# A minibinder against a Rieske domain: the surface around an exposed tyrosine

A tyrosine on a short helix is the most distinctive residue of this site on the target, a Rieske domain-containing protein. It offers a binder both an aromatic face and a hydroxyl group. All structures here are models, and whether binding rises or falls is a computed prediction that no measurement has checked.

Target sequence: MSQFVKAATTEQVQPGKCVGVKIEGVFIGIYNVKGEYYAMNNICPHLGGVLSYGFLDDSCITCPLHMWEFDVTTGKCVWPGEESLPTYPVKVEGDDILVNVDAPNVPSP

Starting binder, 88 residues: SRMARELLALIEDDDYKDNDEYFERLVRRYLPFNQPQESEAALEDFARRVMAVFRAMSDEERKEIIKIVRRKMKKRVLRTLAAEAANQ

Structure prediction before any mutation:
Amino acid sequence: MSQFVKAATTEQVQPGKCVGVKIEGVFIGIYNVKGEYYAMNNICPHLGGVLSYGFLDDSCITCPLHMWEFDVTTGKCVWPGEESLPTYPVKVEGDDILVNVDAPNVPSP
Amino acid sequence: SRMARELLALIEDDDYKDNDEYFERLVRRYLPFNQPQESEAALEDFARRVMAVFRAMSDEERKEIIKIVRRKMKKRVLRTLAAEAANQ
Repeated sequence: MSQFVKAATTEQVQPGKCVGVKIEGVFIGIYNVKGEYYAMNNICPHLGGVLSYGFLDDSCITCPLHMWEFDVTTGKCVWPGEESLPTYPVKVEGDDILVNVDAPNVPSP
Repeated sequence: SRMARELLALIEDDDYKDNDEYFERLVRRYLPFNQPQESEAALEDFARRVMAVFRAMSDEERKEIIKIVRRKMKKRVLRTLAAEAANQ
């Protein structure tokens, strides 16, 4: 059954911050971009880097292994590869950030 | 915070002699600053992966990666210091 699951709290993910969580076997990065929350698969498709350990600048996360860059609002690779990552629906209830990992959105190149 | 200021000093250190040693110090200081909720073991494992990738690069690529990483880390650290100052 597709449903929203608590992934983190708003206290854990302050503006400009990101954290990695595992939900139902899926590694998810949770990003706070100027007060808006986004969820994207946390594994860089190049060589398996942990994206949430990288460098977040506005909506762009840079993987720390080979500096691949992804837009967390869309999942698109902005540099240099063309492989995109799934994003996931996110909502906030009180202080809880909820994610639905069963409803991935995989953008076209 | 003290961690942010110490990391900034490391980022701005131009007297390092060995690219591999310097980069490893940057990575090992930055990861717990950036991801304080992660266990020491998880960050240590990831640091080793980052270093393996770095060491497989050419000398020219290593120098370029250090420049990029210093710039990105500095931006993140300065943002933290600015936010801390605003909340005092």

The tyrosine is the target's Y53. The binder approaches it with helix 2, helix 3 and the loop between them. Helix 3 also covers the target's P64–H66 loop, while helix 4 lies across target strands bearing K17, F55, D57 and M67. Substitutions always refer to the binder, and each variant is built on the running best and compared with it.

## Helix 2 and the following loop

The first variant is Y30W/N34D/D59P. Binder Y30 rests against target F55, N34 hydrogen bonds to the backbone of target Y53 and G54, and D59 makes no lasting contact. Predicted binding is stronger, and all three substitutions are carried forward. W30 keeps F55 and adds a hydrogen bond to the Y53 backbone, whereas D34 only grazes target S52 and G54, and P59 stays out of contact. The indole is a plausible source of the gain, but its share is not isolated.

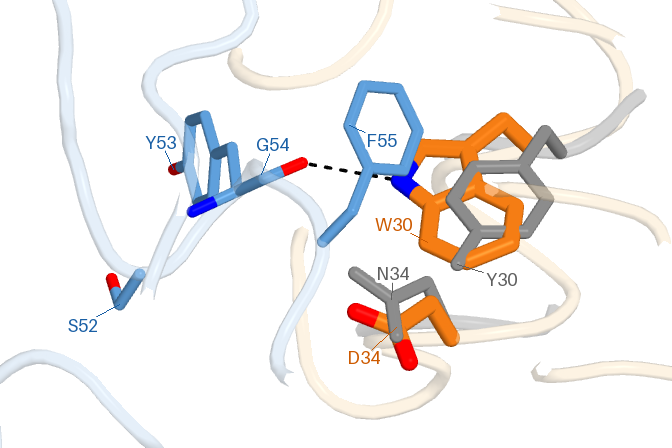
Y30W and N34D beside target S52, Y53, G54 and F55, with old side chains gray, new ones orange and target residues blue. Dashes in these pictures mark polar contacts in a single prediction; the description keeps to bonds found in a majority of the models.

Q35E alters a loop glutamine that hydrogen bonds to the backbone of target C18 and S52. The variant is predicted to bind far more weakly, and no reliable placement on the target emerges. Glutamate has nearly the same shape but cannot donate a hydrogen bond, so its charge probably sits badly among backbone carbonyls.

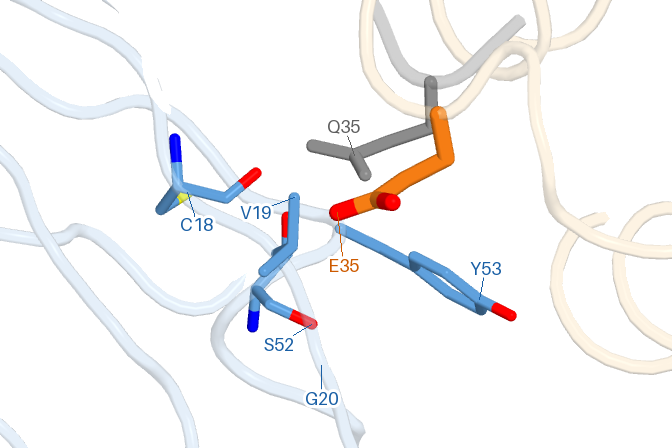
Q35E with target C18, V19, G20, S52 and Y53.

## Around target L65 and M67

I65R/T80D changes two helix 4 residues that only brush the target, I65 at M67 and T80 at K17. The pair is predicted to improve binding and joins the running best. R65 lies along target M67 and hydrogen bonds to the backbone of target L65, while D80 forms a salt bridge with K17. Both turn a marginal contact into a polar pairing, and either could account for the gain.

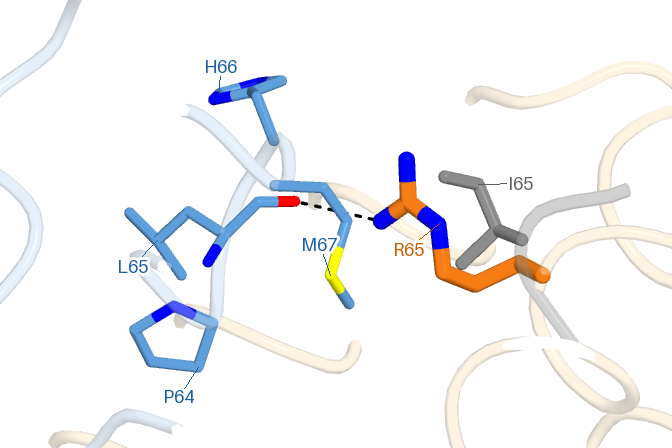
I65R with target P64, L65, H66 and M67.

R49L replaces a helix 3 arginine that hydrogen bonds to the backbone of target G48 and leans on target L65. Predicted binding is much weaker. Leucine still touches L65 but cannot make the hydrogen bond, and binder Q35 also loses its hold on target C18, S52 and Y53. The arginine may help set the register of the whole interface.

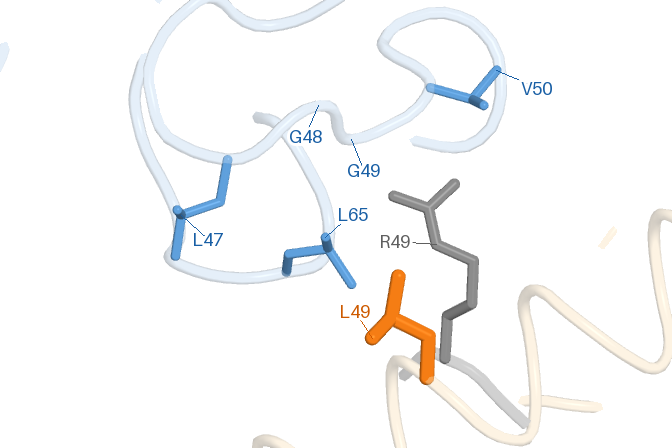
R49L with target L47, G48, G49, V50 and L65.

R65W exchanges the arginine that meets target M67 and the L65 backbone. This is predicted to impair binding. Tryptophan lies against target H66 and M67, but the backbone hydrogen bond is gone, and the added ring surface apparently does not repay it.

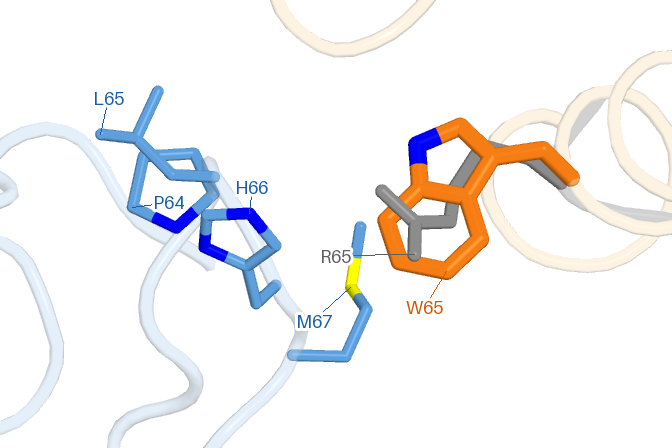
R65W with target P64, L65, H66 and M67.

## Helix 3 and the flanks of the site

In A42E/L43V/D80R, binder A42 starts just within reach of target Y53, L43 sits against it, and D80 pairs with target K17. Predicted binding is essentially unchanged, and the running best stays. E42 gains a hydrogen bond to Y53, V43 falls out of contact, and R80 brings a positive charge near K17. Binder F46 also loses part of its footprint. Gains and losses may cancel, and the K17 salt bridge does not look indispensable.

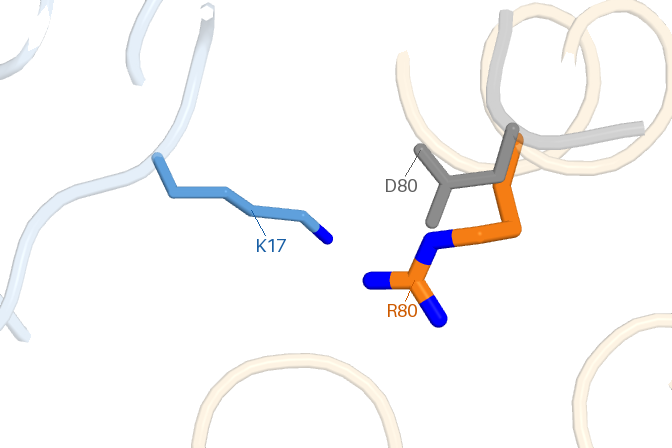
D80R with target K17.

F46L/K75G/D80S alters binder F46, which nestles among target G49, V50, Y53, P64 and L65, along with K75 and D80, which form salt bridges with target D57 and K17. The variant is predicted to bind much more weakly and has no dependable bound model. A smaller central side chain, two missing charges and a glycine within a helix are all possible causes.

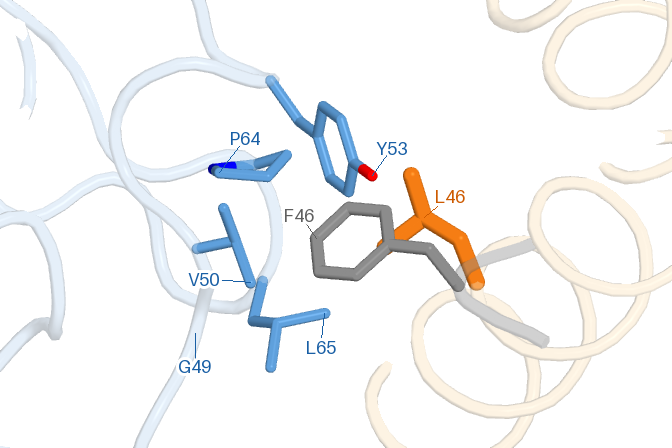
F46L with target G49, V50, Y53, P64 and L65.

Next comes E38F/R76D. Binder E38 lies against target Y53 and hydrogen bonds to it, while R76 touches target K17 despite their shared positive charge. Predicted binding is far weaker. F38 spreads over target V19, S52 and Y53 without the hydrogen bond, and D76 only skims target F55. Binder Q35 again loses its contacts, perhaps crowded out by the new ring.

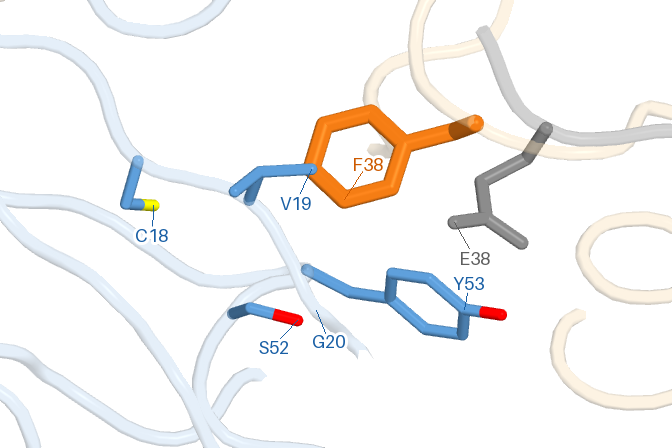
E38F with target C18, V19, G20, S52 and Y53.

R49W/V53I/K72V involves binder R49 at target G48 and L65, binder V53 at target L65 and H66, and binder K72 at target F55 and T62. Together these are predicted to impair binding severely, leaving no trustworthy docked arrangement. Losing the arginine fits the R49L result, although extra bulk at 53 or a short side chain at 72 could contribute.

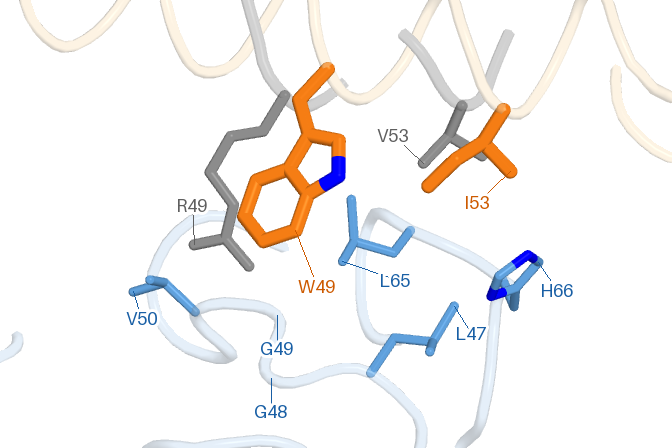
R49W and V53I with target L47, G48, G49, V50, L65 and H66.

## Polar contacts around the rim

E38R/R49A/R65K changes three hydrogen-bonding residues: E38 at target Y53, R49 at the target G48 backbone and R65 at the target L65 backbone. The variant is predicted to bind more weakly. R38 stays against Y53 but bonds instead to the backbone of target G20, and A49 hardly reaches L65. K65 keeps target M67 and bonds to the backbone of both P64 and L65, so the loss more likely arises at 38 or 49.

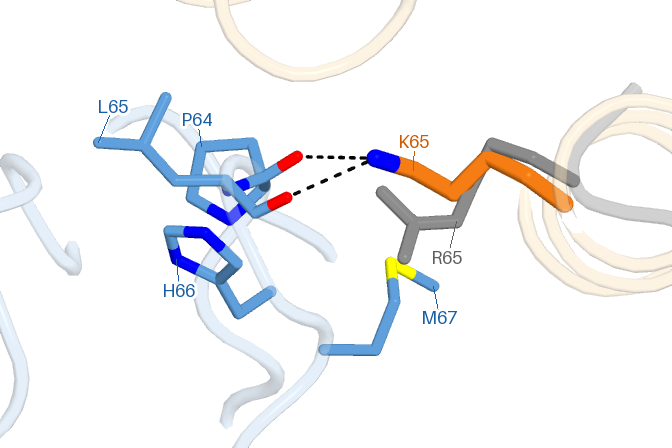
R65K with target P64, L65, H66 and M67.

E38M/R65F/K75M replaces the binder's partners for target Y53, for L65 and M67, and for D57. Predicted binding is much weaker, and the complex cannot be modelled with confidence. None of the new side chains can reproduce the old hydrogen bonds or salt bridge, which suggests that nonpolar surface is a poor replacement for this set.

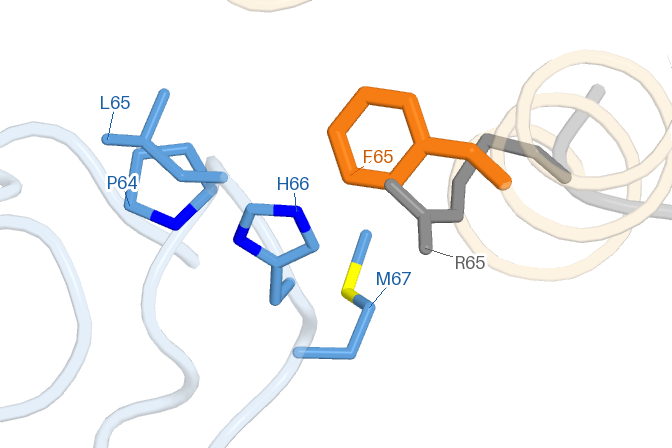
R65F with target P64, L65, H66 and M67.

In Q37L/R65Y/R76S, the outgoing Q37 touches target V19, R65 meets target L65 and M67, and R76 lies against target K17. This combination is predicted to bind far more weakly, with no settled position on the target. An aromatic residue at 65 again accompanies a loss, but the three effects cannot be separated.

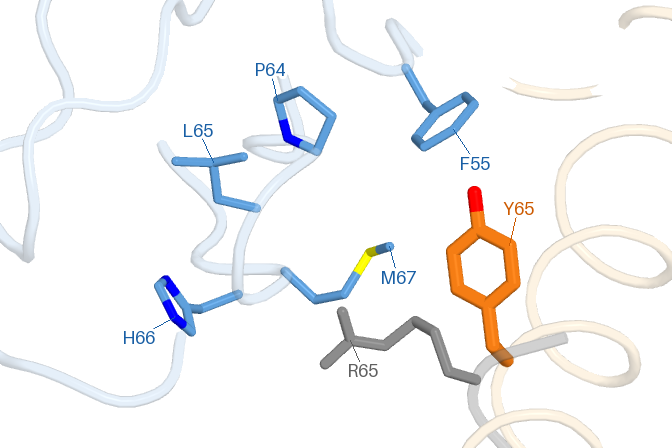
R65Y, with the variant laid onto the earlier design's pose, beside target F55, P64, L65, H66 and M67.

## The Y53 backbone and the neighbouring strands

D34N/Q35N/V69A starts from D34 loosely beside target S52–G54, Q35 touching target Y53 and bonded to the C18 and S52 backbone, and V69 grazing target F55 and M67. Predicted binding is about the same, so nothing is carried forward. N34 hydrogen bonds to the backbone of S52, Y53 and G54. The shorter N35 keeps Y53 but loses the backbone bonds, and A69 has no lasting contact. One gain may be offsetting those losses.

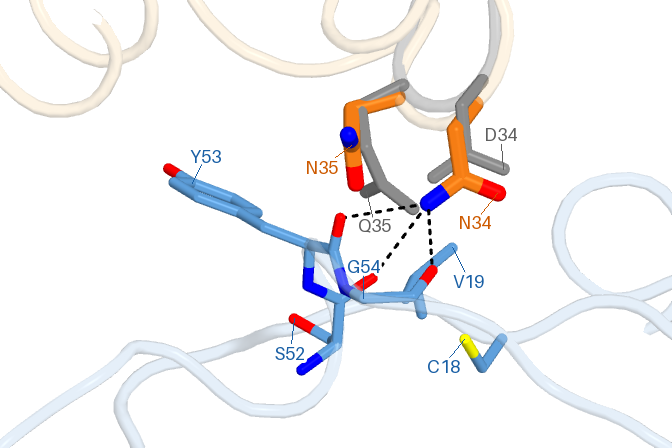
Q35N and D34N with target C18, V19, S52, Y53 and G54.

R65W/R76D removes the arginine at target L65 and M67 and the one against target K17. It is predicted to impair binding greatly, more than R65W alone. W65 again touches target H66 and M67, and D76 forms a salt bridge with K17. That attractive pairing does not explain the extra loss; the long arginine may supply packing or helix stability that aspartate cannot.

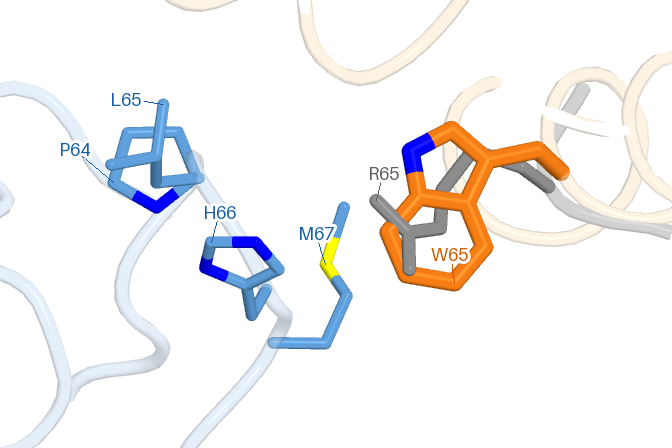
R65W with target P64, L65, H66 and M67.

D34N is now made alone, at the aspartate that sits loosely beside target S52, Y53 and G54. The variant is predicted to bind more tightly and becomes the running best. The restored asparagine hydrogen bonds to the backbone of those residues, binder W30 regains its bond to the Y53 backbone, and binder L31 touches Y53. An amide can donate to carbonyls where a carboxylate cannot, which probably explains the gain. It also suggests that Q35N/V69A cancelled this benefit earlier, and that the first variant gained in spite of N34D.

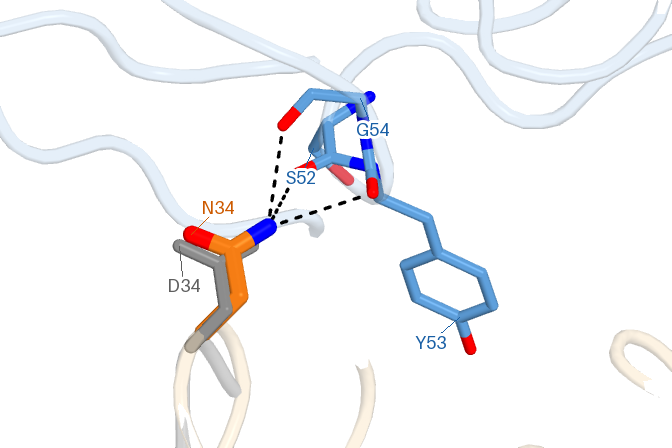
D34N with target S52, Y53 and G54.

E38N/M73R changes the glutamate bonded to target Y53 and the methionine resting on target F55. Predicted binding is far weaker. N38 still touches and hydrogen bonds to Y53, and R73 still meets F55, so the contacts do not explain the drop. Placing a charge against that nonpolar ring is one possible cost.

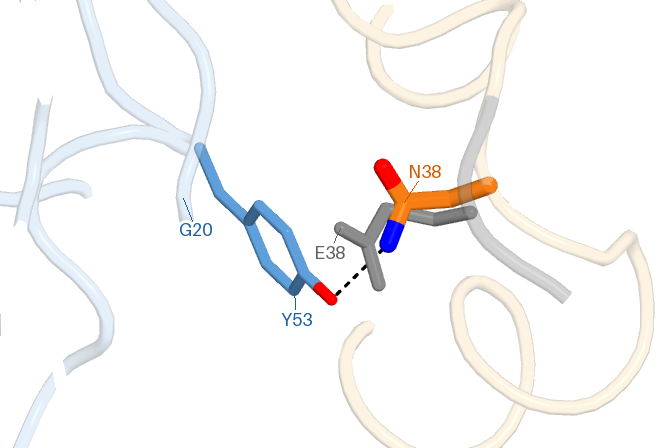
E38N with target G20 and Y53.

E38N/L43V/K72D alters E38 and L43, both against target Y53, and K72, which spans target F55, T62 and M67 and forms a salt bridge with target E69. The variant is predicted to bind much more weakly and yields no credible bound structure. An aspartate at 72 would lose the lysine's reach and could repel E69, though the two shortened side chains near Y53 may share the blame.

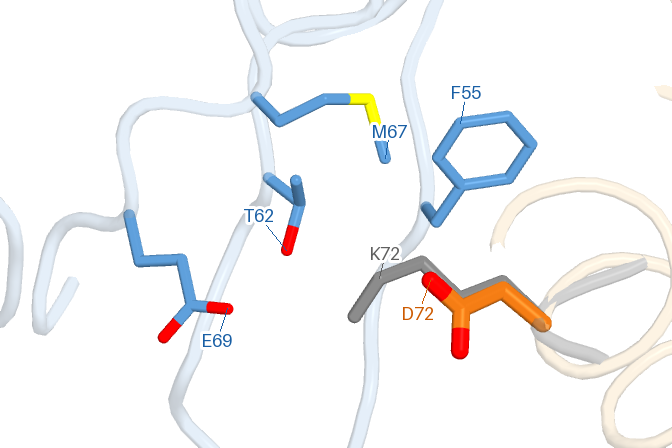
K72D, with the variant laid onto the earlier design's pose, beside target F55, T62, M67 and E69.

## The interface as a whole

The best design overall is the one produced by the lone D34N substitution. It differs from the start by Y30W/D59P/I65R/T80D, is predicted to bind far more tightly, and has a confidently modelled interface.

Final binder: SRMARELLALIEDDDYKDNDEYFERLVRRWLPFNQPQESEAALEDFARRVMAVFRAMSPEERKERIKIVRRKMKKRVLRDLAAEAANQ

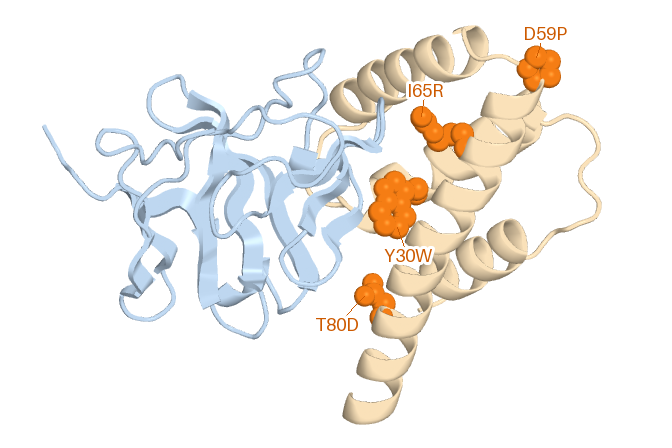
The whole final complex, with the target pale blue, the binder pale orange and side chains that differ from the start as orange spheres.

The predictions favor a nonpolar centre surrounded by hydrogen bond donors that reach the target's backbone. In the centre, binder F46 sits between target Y53 and the P64–L65 loop, supported by L31, L43, V50 and V53, while binder W30, V69 and M73 cover target F55. These roles rest mainly on modelled contacts, since none of these positions is changed alone.

The clearest preferences are polar: asparagine at binder 34 for the target's S52–G54 backbone, glutamine at 35 for C18 and S52, and arginine at 49 for G48. Position 65 favors a long donor such as arginine, which can lie along target M67 and reach the L65 backbone. Less certainly, the predictions favor keeping binder E38 at target Y53, K72 at E69, K75 at D57, and R76 and D80 near K17.

They disfavor acids at binder 34 and 35, nonpolar replacements at 49 and aromatic rings at 65. They also caution against judging by one contact, because aspartate at 76 can form a new salt bridge and still leave predicted binding weaker.